A nanobody against a Croceibacter atlanticus sorting domain protein

Our target was the secretion system C-terminal sorting domain-containing protein from Croceibacter atlanticus.

Target sequence: MKTLIILFFLLTTLYYAQAQDSQLLDKEWTLDHITLDNLNYYPPFENGEGSDSQIEFYDSEVSELVVVFCSFISVVYEFSSTSSEFTTIGSWGGSTNQCFNEDNQNYEGMYYNDFWLTHNDTSNNTFSYNIVTGDDGTMMLTITNENGDQAFYNSAALGVEDNAGQQITIFPNPAEDVFHIINEMPSSISSLTIYNIKGKRILQKDNISKNEIIDVSSLPSGLYLVDVNNTEGHREVIKLVKR

Starting nanobody, numbered sequentially: EVQLQASGGGLVQAGGSLRLSCAASGRTSSFDIMAWFRQAPGKEREFVTAIFWLLGKTSYTDSVKGRFTISRDNAKNTVYLEMNSLKPEDTAVYYCATKVAEPERTGPPVPGPIYWGQGTQVTVSS

All structures and binding effects here were computed, not measured.

The first mutant carried I33A and L54F, and its predicted affinity improved greatly. In CDR2, leucine 54 had rested against the target's L225, whereas phenylalanine also reached V66, V68, F72 and I197, plausibly filling a greasy patch. In CDR1, A33 kept contact with the target's F100 and added a backbone hydrogen bond to Q98. The pose shifted, and both replacements entered the current lead.

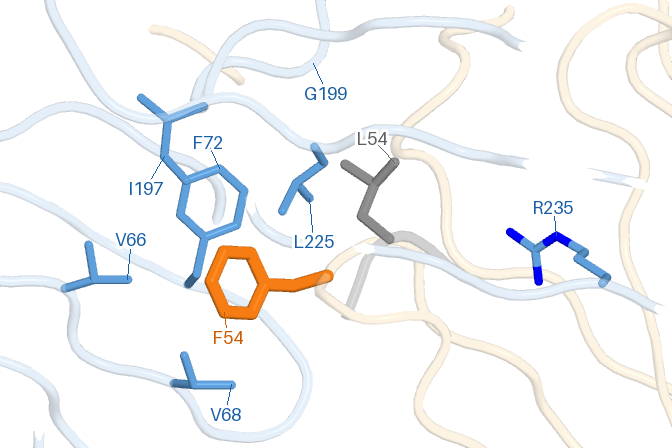
L54F near target V66, V68, F72, I197 and L225, with the old side chain gray, the new one orange and target residues blue. Dashes in these pictures mark polar contacts in a single prediction; the text goes by what most predictions agree on, which may be fewer bonds.

Next came F31D, W53I, G56F and A97L, and my read was a probable loss in affinity. Binder positions 31 and 53 gave up their aromatic contacts with the target's K198, G199, Y195 and L225. The new F56 picked up Y195 and L225, and L97 met target F100, but apparently neither compensated.

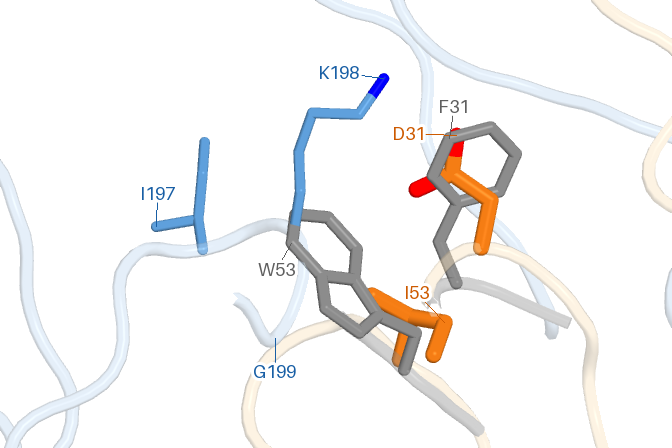
F31D and W53I near target I197, K198 and G199, with the old binder overlaid on the new pose.

With F52D and R105E, predicted binding was judged worse than the current lead's. The binder's F52 had touched target E49, C70 and F100, but aspartate only grazed C70. E105 in CDR3 found no lasting partner, and the pose moved. Added negative charge may have suited this acidic target poorly.

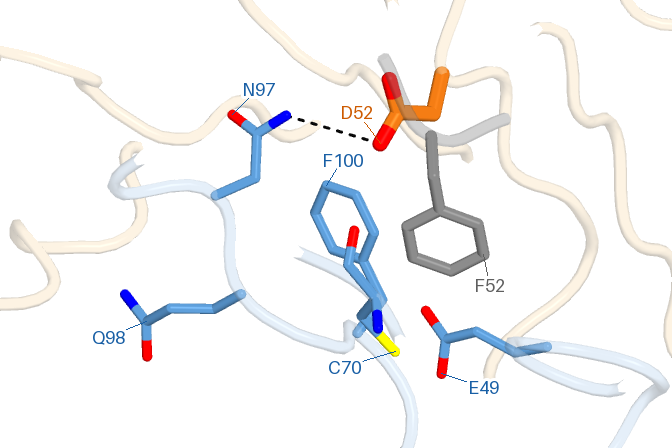
F52D near target E49, C70 and F100.

For the mutant with F52A, E102F, P103Q and R105S, predicted affinity held roughly steady. The three CDR3 positions had only brushed the target and gained nothing. A52 lost the ring's contacts, but as the pose shifted, the binder's F31 found target Y195. The ring at 52 thus seemed dispensable, though we kept the current lead.

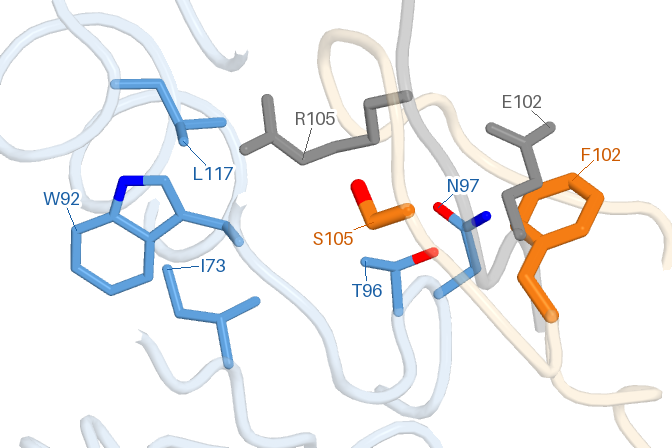
E102F and R105S near target I73, W92 and T96.

My read on P111S with I114W was a probable large loss. In CDR3, P111 had lain lightly against target N97 and Q105, and I114 against F100. The mutant could not be placed reliably, so crowding by tryptophan or a loosened loop remained guesses.

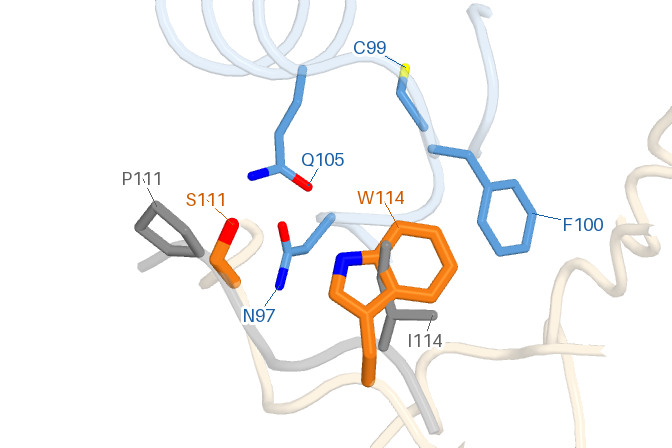
P111S and I114W near target N97, F100 and Q105, with the mutant overlaid on the earlier pose.

The pair G56R and A101L was predicted to bind far worse than the current lead. Both small binder residues had skimmed the target, G56 at R235 and V237, and A101 at S95 and Q98. No trustworthy complex emerged, and perhaps larger side chains lacked room.

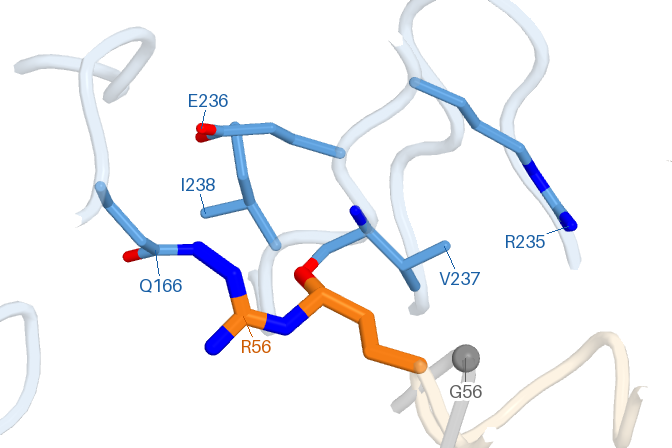
G56R near target R235 and V237.

With W53L, P108R and P109V, predicted affinity improved. In CDR3, R108 settled against the target's N113 and formed a salt bridge with D114. V109 kept target T96, reached Y112 and made a backbone hydrogen bond to N113; unlike proline, valine has an amide hydrogen to offer. L53 lost the tryptophan's contacts, yet the trio became the current lead.

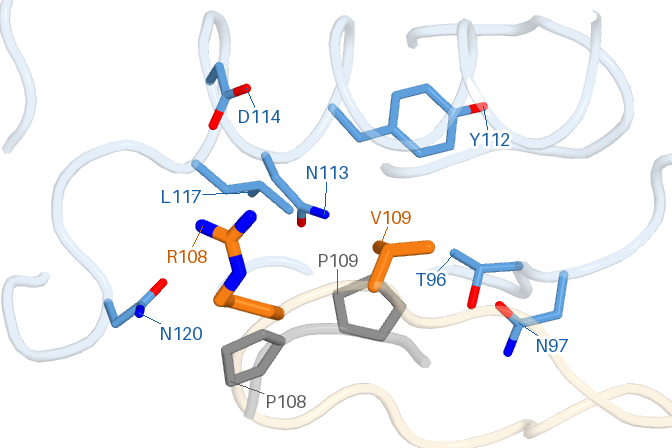
P109V and P108R near target T96, Y112, N113 and D114.

My read on F52N, L55I, T106I and G107S was a probable gain. Binder position 106, previously disengaged, now lay against target I73, G93, G94 and T96 and bonded backbone to backbone with W92, plausibly anchoring CDR3. N52 traded ring contacts for a hydrogen bond to the target's C70 backbone. Position 55 moved from target V68 and L225 to G50, S51 and C70, while S107 just brushed L117. Although R108's salt bridge disappeared, all four were carried forward.

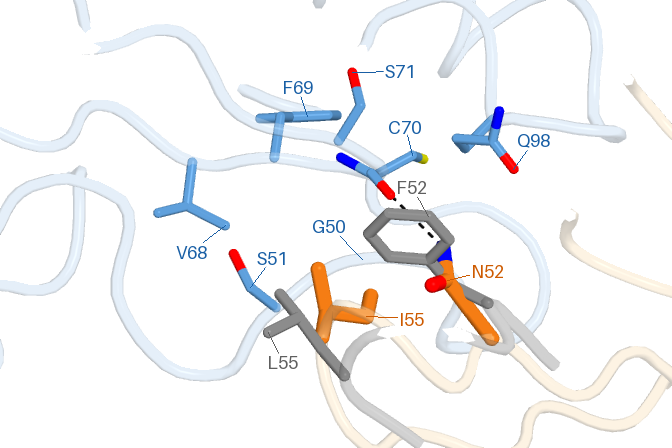
L55I and F52N near target G50, S51, V68 and C70.

Against this new lead, A35M, N52Q, A101S and R105L gave far worse predicted binding. The binder's A35 had touched target F100, N52 had bonded to C70, A101 had grazed Q98, and R105 had rested on S91. Longer side chains at 35 and 52 might have overfilled their sites, but no dependable pose showed it.

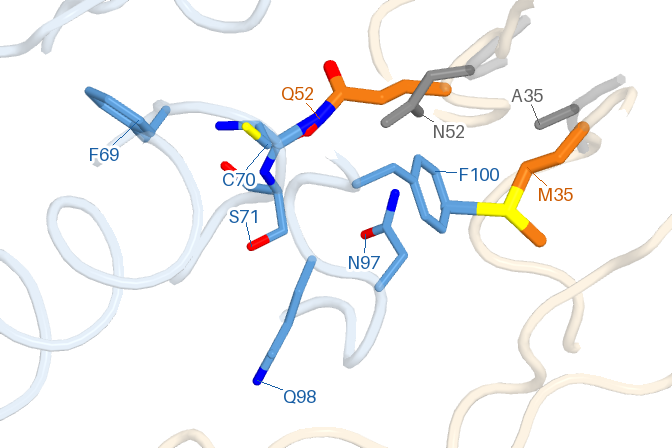
N52Q and A35M near target C70 and F100.

For V100I with S107F, predicted affinity declined. Binder position 100 still only brushed target T96, and F107 extended its faint contact from target L117 to N120 and T122. The extra bulk seemingly bought little, while the binder's I55 left target G50 and S51.

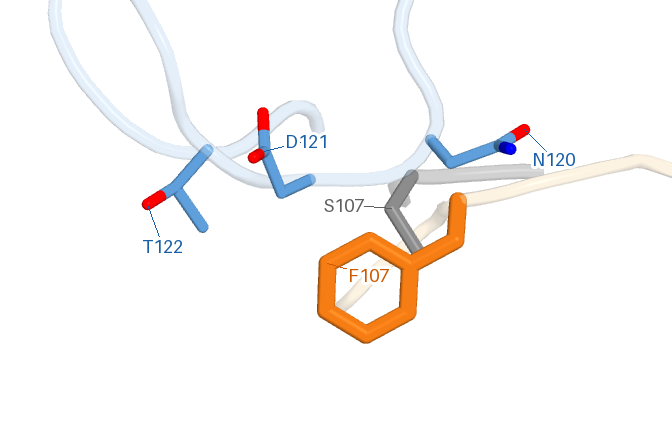
S107F near target N120, D121 and T122.

My read on S29D, F31H, I51K and E102W was a probable loss. The binder's F31 had nestled against the target's Y195 to G199 stretch and L225, and histidine abandoned all of it. W102 lost target T96 and N97, while D29 and K51 found no partners. As with F31D, a more polar residue seemed a poor substitute.

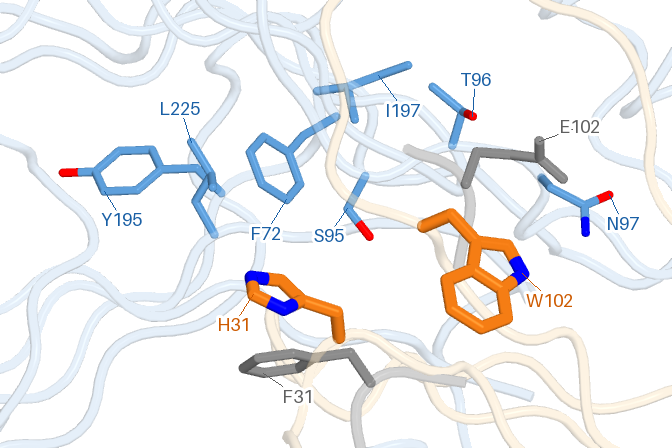
F31H and E102W near target T96, N97, Y195, I197 and L225.

R105G with G112D was also predicted to bind worse than the current lead. Binder position 105 lost target S91, and position 112 exchanged its backbone hydrogen bond to target N97 for a bond to T96. The binder's I55 also lost its partners, so the cost may have spread beyond CDR3.

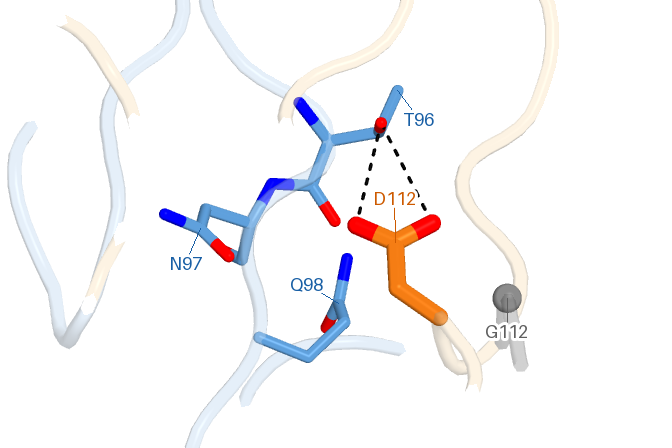
G112D near target T96, N97 and Q98.

With S59R, R105N and R108Y, predicted affinity fell sharply. In CDR2, S59 had touched target E49, whereas arginine bonded to G48 and S51 and formed a salt bridge with D52. Y108 kept target N113, N105 loosened from S91, and the binder's F47 lost target F100. Those attractive new bonds gave no hint of so large a drop.

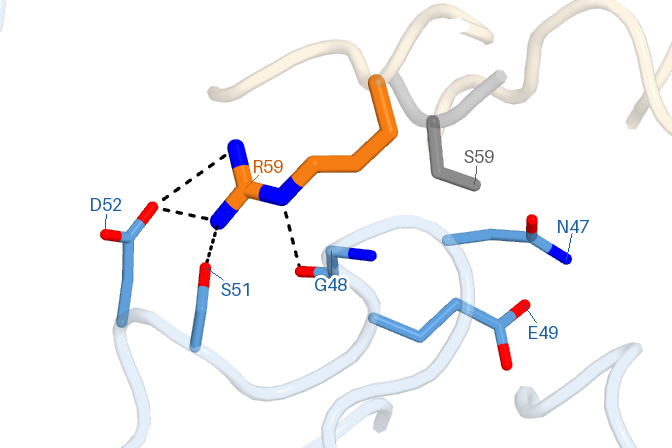
S59R near target G48, E49, S51 and D52.

My read on S30A with I114H was a probable loss. In CDR1, A30 still touched target Y195 but lacked the hydroxyl for bonding to the G199 backbone. H114 stayed against target F100 and even bonded to its backbone, though a polar ring may have suited that greasy neighbor less well.

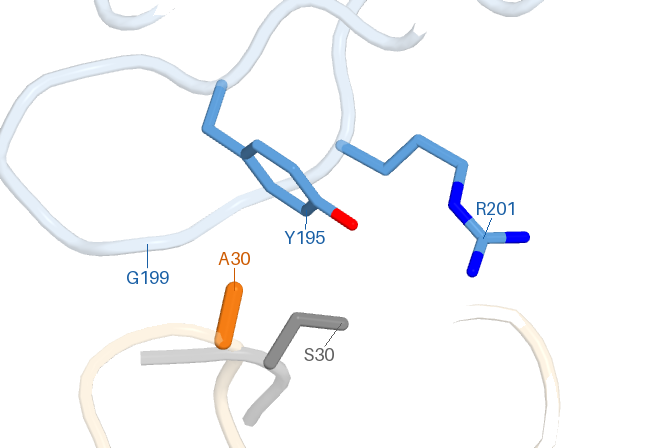
S30A near target Y195 and G199.

For P111T with G112F, predicted binding was judged worse than the current lead's. The binder's F112 retained the backbone bond to target N97 and leaned against that residue, but T111 loosened from Q105. Proline and glycine may have set a turn that the replacements disturbed.

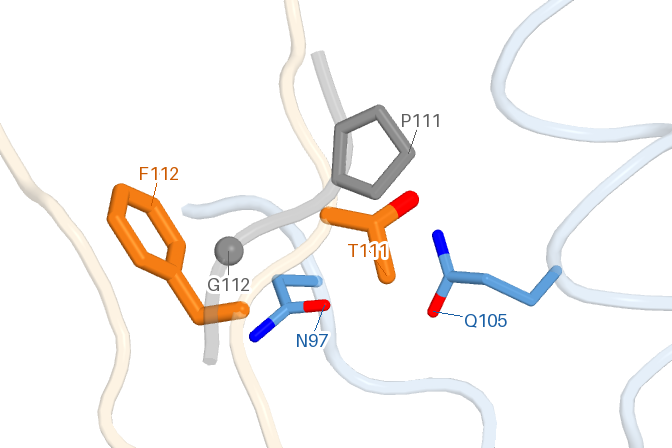
G112F and P111T near target N97 and Q105.

With S29R, S30L, F54Y and T98L, predicted affinity dropped steeply. Binder position 54 kept target F72 but lost L223 and L225, suggesting that a hydroxyl was unwelcome there. L30 lost both target Y195 and G199. R29 remained disengaged and L98 still only grazed target F100.

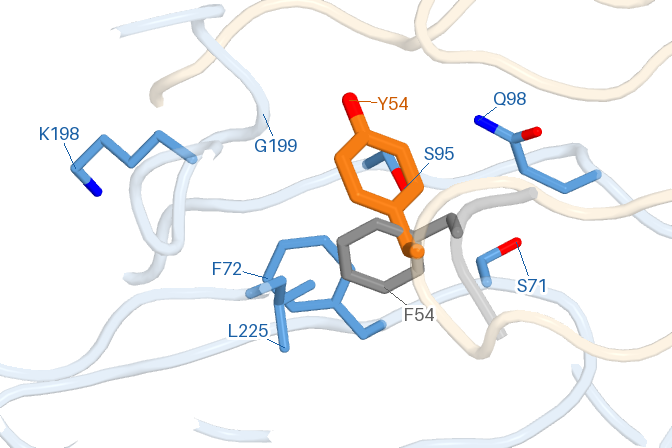
F54Y near target F72 and L225.

My read on A35P, I55L and K99P was a probable large loss. The binder's K99 had lain along target N97 to F100, bonding to N97, Q105 and the C99 backbone. Proline kept only F100, which likely mattered. P35 still touched target F100, and L55 left G50, S51 and C70 for V68.

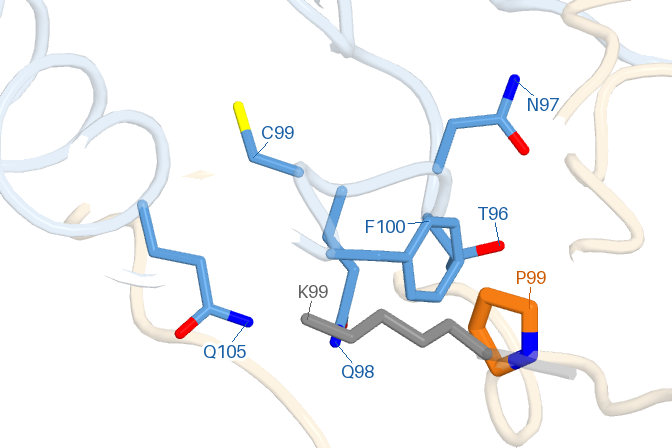
K99P near target N97, Q98, C99, F100 and Q105.

The best design therefore combined I33A, L54F, W53L, P108R, P109V, F52N, L55I, T106I and G107S. It had a confidently modelled interface and was predicted to bind far better than the starting nanobody.

Final sequence: EVQLQASGGGLVQAGGSLRLSCAASGRTSSFDAMAWFRQAPGKEREFVTAINLFIGKTSYTDSVKGRFTISRDNAKNTVYLEMNSLKPEDTAVYYCATKVAEPERISRVVPGPIYWGQGTQVTVSS

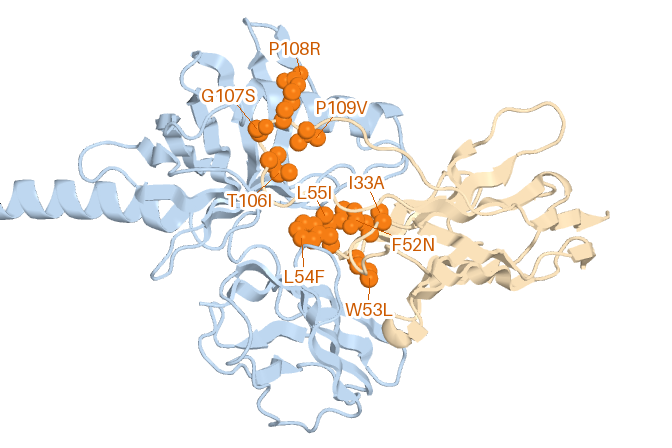
The final complex, with the target pale blue, the binder pale orange and side chains differing from the start as orange spheres.

So what did this target want? Since replacements always came in groups, each preference is an inference. The predictions favored surrounding target F100 with the binder's small A33, A35 and A50 and hydrophobic F37, F47 and I114, with K99 bonding alongside. They favored phenylalanine at binder positions 31 and 54, facing the target surface around Y195, L225 and F72. They also favored short polar S30 and N52 for the target backbone at G199 and C70, and I55 beside G50 and S51. In CDR3, they favored branched I106 and V109, combining side-chain contact with backbone bonds to target W92 and N113.

They disfavored mutants with more polar residues at binder positions 31, 54 or 114, bulk at 56, proline at 99, or loss of P111 or G112. An added salt bridge or hydrogen bond was no guarantee of better predicted binding when established contacts slipped away.